User: The target is the type IV pilus assembly protein PilZ from Terriglobales.

Target sequence: MNMDDRRKFERIALPDSTKVFAHDKQGERLGRVRVIGRGGLLIETRQAFDPGSHHELVLVDDTEGIKRPVPAVARYITPQGIGFEFETLEPDAAVEIGVIIGKYYSATAGH

Starting minibinder sequence: MLRDRFKDLSPEQAAIGIAAALSAYAKNNKGRGARELILQVFGSEEEFFKALAKHPELYSEMAKYLEER

Reply: Every structure and binding effect described here is a computed prediction, not a measurement.

User: What do the binder mutations M1Q and Q13V do?

Reply: Predicted affinity stays about the same, so the start remains the running best. Binder position 1 has no lasting target contact either way. In helix 2, Val13 still rests against target Gly102 but cannot make Gln13's hydrogen bond to the target's Lys103 backbone, suggesting that this bond is dispensable.

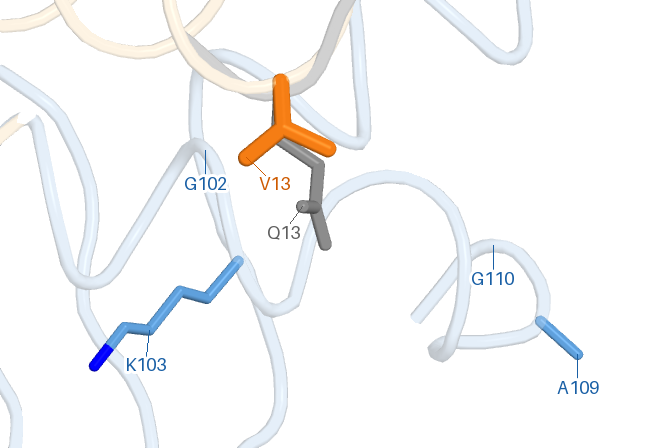
Q13V near target Gly102 and Lys103, with the old side chain gray, the new one orange and target residues blue. Here and below, any dashes link polar atoms that lie close in one sampled model; the text follows the consensus of the predictions, so the two can differ.

User: What about R5I with Q13I?

Reply: This variant is a poorer predicted binder than the start. In binder helix 1, Ile5 trades Arg5's salt bridge with target Glu96 for packing against Ile66, Glu96 and Val99. Binder Ile13 touches target Lys103 without a hydrogen bond, and the binder shifts. Losing the charge pair may matter, but neither mutation is tested alone.

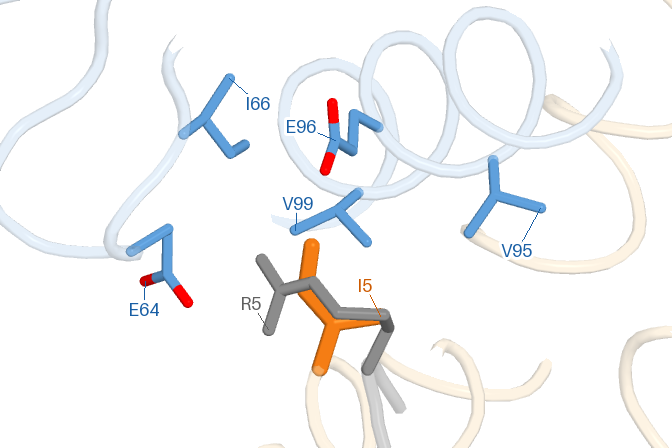
R5I beside target Ile66, Glu96 and Val99.

User: And R5Q with N28L?

Reply: Predicted affinity decreases. Binder Gln5 keeps contact with target Val95 but loses the Glu96 salt bridge. In helix 2, binder Leu28 meets target Phe86, Glu87 and Leu89 instead of Thr88. Both neutral replacements for Arg5 accompany a decline, hinting that its charge is useful.

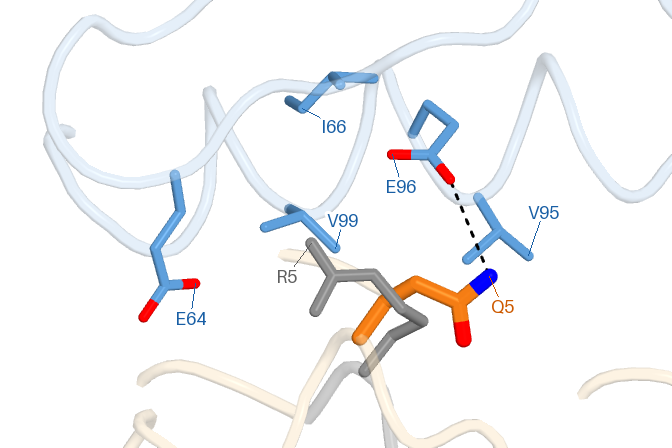
R5Q near target Glu64, Val95 and Glu96.

User: How do A19I and E61Q fare?

Reply: Predicted affinity is essentially unchanged, and neither is kept. Binder position 19, in helix 2, only grazes target Phe9 with either side chain. In helix 5, Gln61 gives up Glu61's salt bridge with target Arg38 and lies against Phe9, so that bridge seems replaceable.

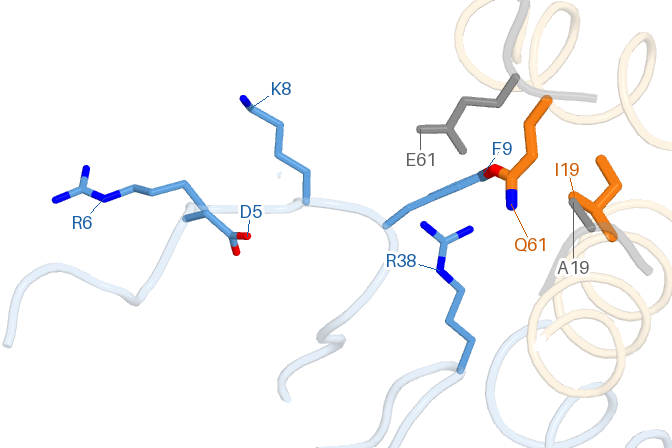
E61Q and A19I with target Lys8, Phe9 and Arg38.

User: What happens with Q13Y and K27E?

Reply: The result is a poorer predicted binder. Binder Tyr13 leaves target Gly102 and the Lys103 backbone for Tyr105 and Ser106. Binder position 27, in helix 2, reverses charge but has no stable target contact before or after. The contacts do not reveal which change is responsible.

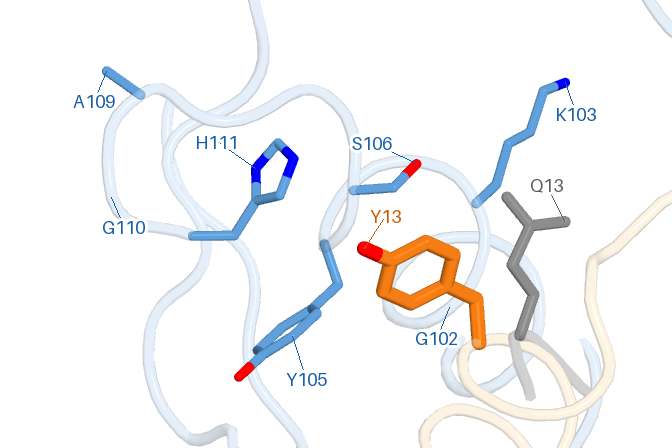
Q13Y among target Gly102, Lys103, Tyr105 and Ser106.

User: What about F6L with A24Y?

Reply: Predicted affinity decreases, leaving the start as the running best. In helix 1, the smaller binder Leu6 holds target Val99 but loses Val95. In helix 2, binder Tyr24 presses on target Arg38, Phe86 and Leu89, where alanine made little contact. The binder moves, and its Ala20 loses target Ile101. The bulky ring, the reduced helix 1 packing or both could be at fault.

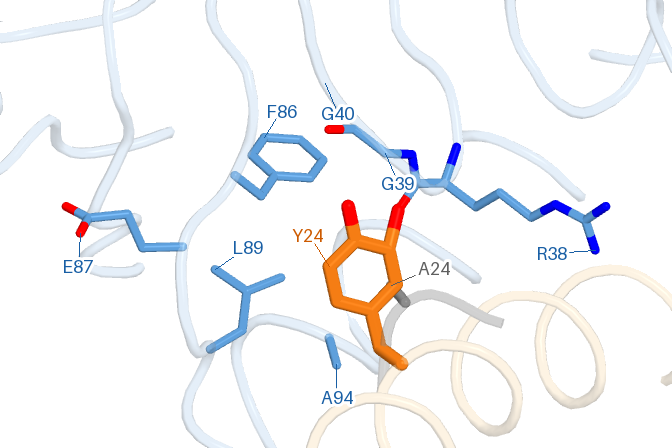
A24Y beside target Arg38, Phe86 and Leu89.

User: And A24I with E57D?

Reply: This is a better predicted binder and becomes the running best. Binder Ala24 only brushed target Arg38, Leu89 and Ala94, whereas Ile24 nestles against them and Ile97 as the binder resettles. In helix 5, Asp57 loses Glu57's salt bridge with target Lys8. A branched hydrophobic side chain filling a largely nonpolar hollow is the plausible gain, though the pair is not separated.

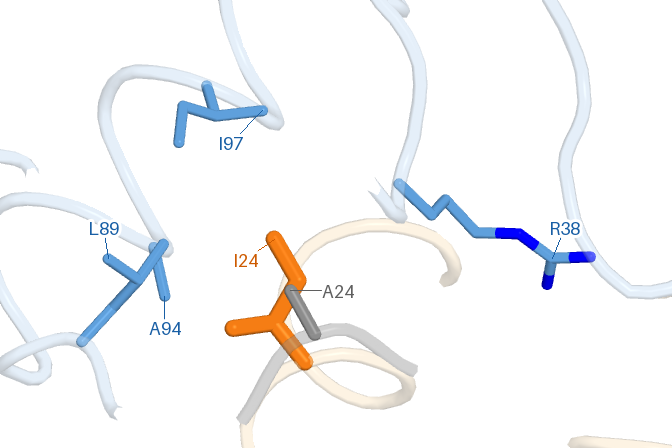
A24I with target Arg38, Leu89, Ala94 and Ile97.

User: On that background, what do Y25F and E61A do?

Reply: Predicted affinity holds level, so neither is carried forward. In helix 2, binder Phe25 covers target Pro91 and Ala94 as tyrosine did, suggesting that the ring matters more than the hydroxyl. Binder Ala61 loses the bridge to target Arg38 and only skims Met3, and the pose changes.

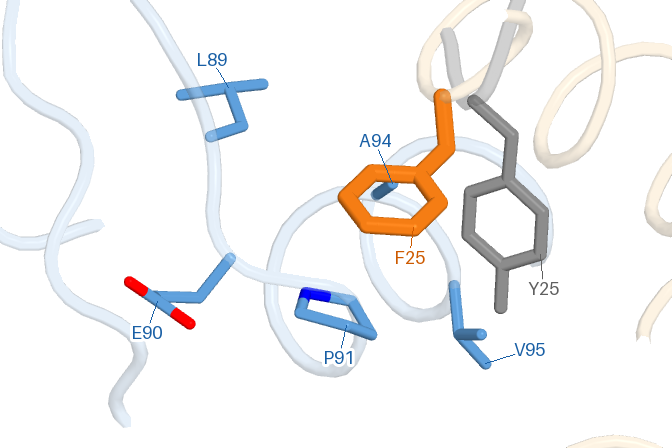
Y25F beside target Pro91 and Ala94.

User: How about F6R and I16L?

Reply: Predicted affinity decreases sharply. Binder Phe6 lay against target Val95 and Val99, while Arg6 finds no lasting partner. In helix 2, binder Leu16 retains the contact with target Tyr105. The binder also shifts. Putting a charge in place of a ring on a hydrophobic patch is the likelier cause.

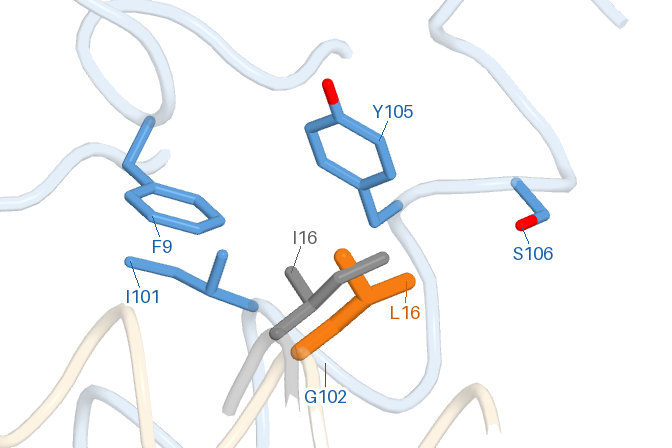
I16L near target Ile101, Gly102 and Tyr105.

User: What comes of K27Q with E61L?

Reply: There is little change in predicted affinity, and the running best stands. Binder position 27 stays at the fringe of target Arg38. In a shifted pose, binder Leu61 touches target Asp5 instead of bridging to Arg38, again suggesting that Glu61 is optional.

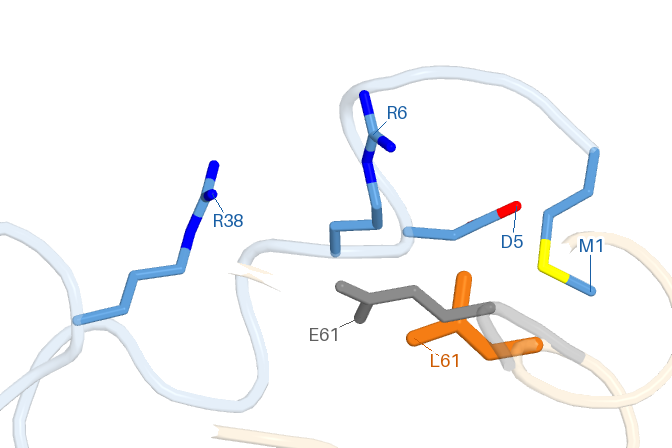
E61L near target Asp5 and Arg38.

User: And L9A with K54S?

Reply: Predicted affinity increases, making this the running best, with A24I and E57D retained. Both mutations shorten binder loop residues: Leu9 rested on target Lys103 and Lys54 grazed target Gly110, while neither replacement has a steady contact. Elsewhere, binder Arg5 gains a salt bridge with target Asp61 and packing against Glu64 and Val99, although binder Phe6 loses target Val95. The benefit may be indirect, through how helix 1 sits.

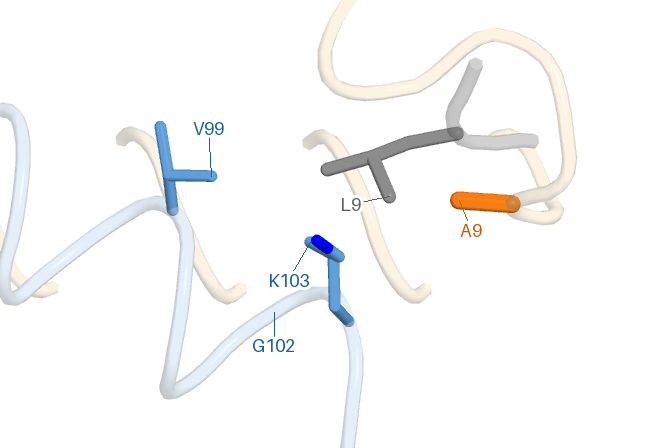
L9A near target Val99, Gly102 and Lys103.

User: From there, what do Y25F and G33L do?

Reply: They give a poorer predicted binder. Binder Phe25 preserves the contacts with target Pro91 and Ala94. Leu33, in a binder loop, newly reaches Pro91, but binder Leu2 loses target Val95. Since Y25F was tolerated earlier, suspicion falls on G33L; the loop may need glycine's backbone freedom.

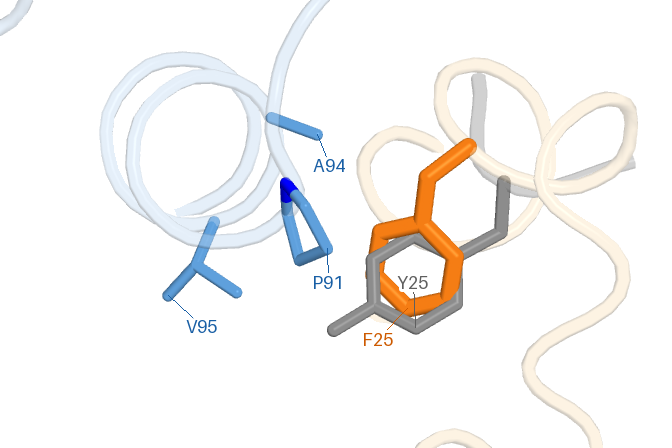
Y25F with target Pro91, Ala94 and Val95.

User: What about L2Y with D4E?

Reply: Predicted affinity decreases. In helix 1, binder Tyr2 keeps leucine's contact with target Val95 and adds a hydrogen bond to Asp92, while binder position 4 stays off the interface. However, binder Arg5 loses its bridge to target Asp61 and its packing against Glu64 and Val99, which may outweigh the new bond.

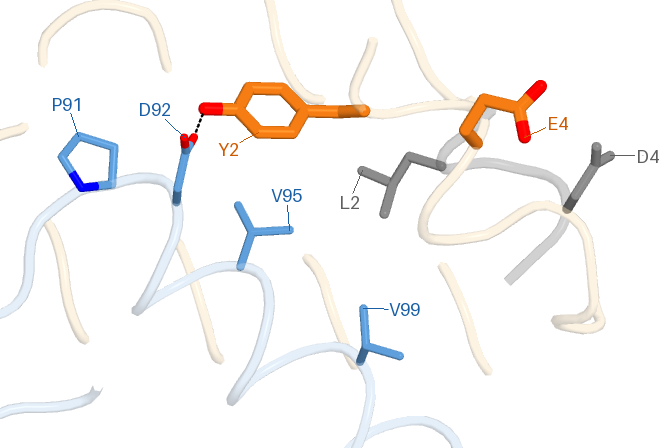
L2Y and D4E with target Asp92, Val95 and Val99.

User: How do K27R and L58I fare?

Reply: As a predicted binder, this variant is on a par with the running best and is not kept. Binder Arg27 hydrogen-bonds to the target's Arg38 backbone, where lysine only brushed target Glu85 and Phe86. In helix 5, binder Ile58 loses leucine's packing against target Phe9. The effects may be small or may cancel.

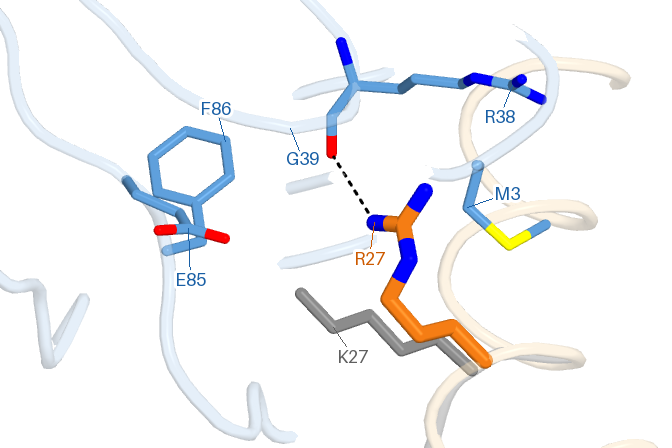
K27R near target Arg38, Glu85 and Phe86.

User: And G33L with L58I?

Reply: This is a far poorer predicted binder. Binder Ile58 keeps target Phe9 here, and binder Leu33 has no stable contact. As in the other G33L variant, binder Leu2 loses target Val95. That points toward the glycine replacement, though the contacts do not explain the size of the drop.

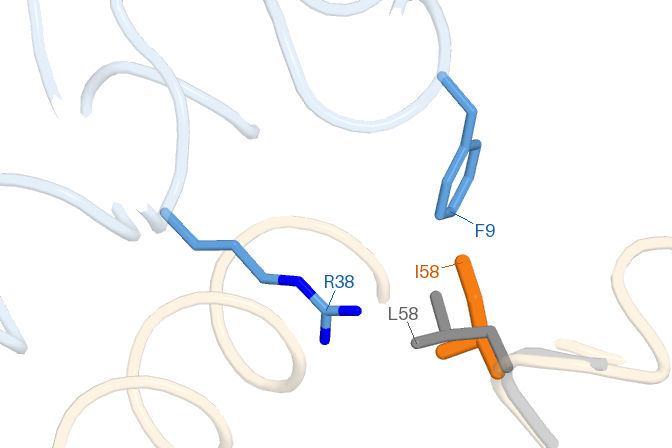
L58I beside target Phe9 and Arg38.

User: What about L58I with S60A?

Reply: Predicted affinity is about the same, and the running best stays. Binder Ile58 still meets target Phe9, and position 60, also in helix 5, has no steady contact either way. L58I thus appears tolerated, strengthening the case against G33L.

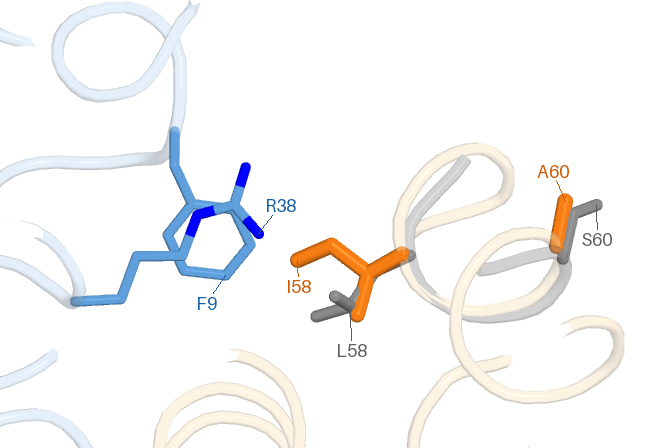
L58I and S60A with target Phe9 and Arg38.

User: What do L2Y and Y25F do together?

Reply: Together they decrease predicted affinity. Binder Phe25 keeps target Pro91 and Ala94, and binder Tyr2 again touches target Val95 and bonds to Asp92. Binder Arg5 loses its bridges to target Asp61 and Glu64. Both L2Y variants disturb Arg5, suggesting that the larger ring changes how helix 1 sits.

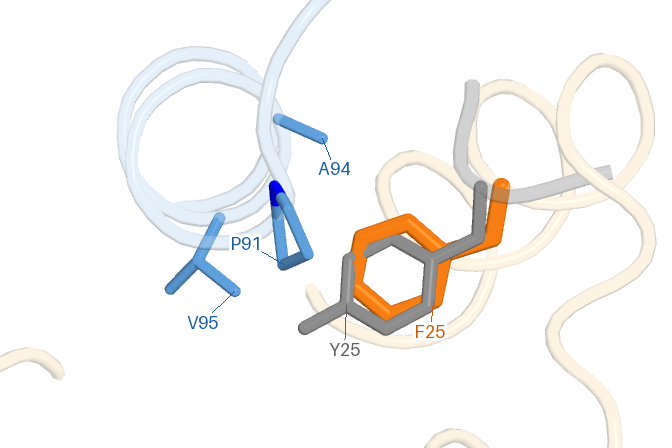
Y25F near target Pro91, Ala94 and Val95.

User: And R5F with E12Q?

Reply: The variant is a much poorer predicted binder. Binder Arg5 formed salt bridges with target Asp61, Glu64 and Glu96, whereas the uncharged Phe5 merely skims Glu64 and Val99. In helix 2, binder Gln12 loses Glu12's contact with target Tyr105, and the binder shifts, losing hydrogen bonds to that residue. Leaving the acidic cluster without a partner probably hurts, though E12Q may contribute.

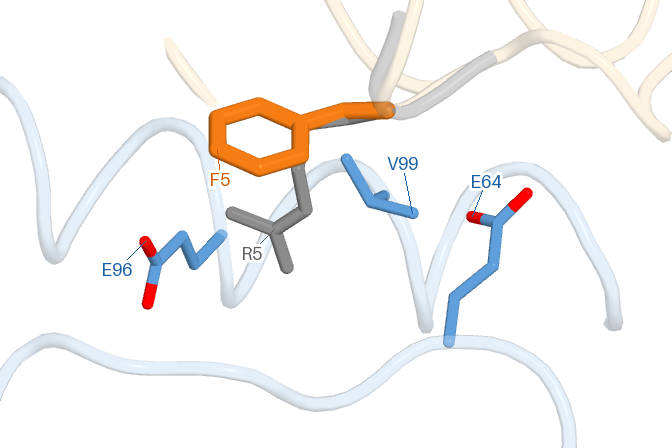
R5F near target Glu64, Glu96 and Val99, with the old binder laid onto the new pose.

User: Which design is best overall?

Reply: The one carrying L9A, A24I, K54S and E57D, a far better predicted binder than the start, with a confidently modelled interface.

Its sequence: MLRDRFKDASPEQAAIGIAAALSIYAKNNKGRGARELILQVFGSEEEFFKALASHPDLYSEMAKYLEER

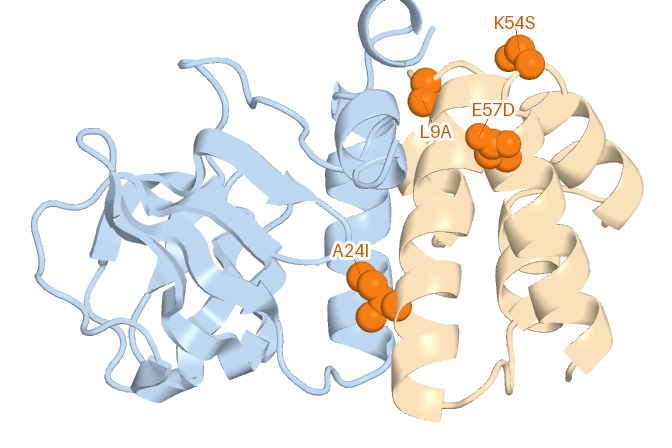
The final complex, with the target pale blue, the binder pale orange and side chains that differ from the start as orange spheres.

User: What does this target want from a binder?

Reply: Because the mutations come in pairs, lessons about single positions are inferences. In binder helix 1, the predictions favor a positive Arg5 facing target Asp61, Glu64 and Glu96, with hydrophobic Leu2 and Phe6 over target Val95 and Val99. In helix 2, they favor a branched hydrophobic Ile24 against target Arg38, Leu89, Ala94 and Ile97, while either tyrosine or phenylalanine at position 25 can cover target Pro91 and Ala94. Short side chains at binder loop positions 9 and 54 are favored together.

The modelled interface also has binder Glu12, Ile16 and His55 around target Tyr105, and binder Ala20 and Ser23 against target Arg38. Binder position 58 seems to accept leucine or isoleucine near target Phe9, and the salt bridges from binder positions 57 and 61 appear dispensable.

The predictions disfavor variants that remove the binder's charge at position 5, put a charge at 6, place a bulky tyrosine at 2, 13 or 24, or replace Gly33 with leucine.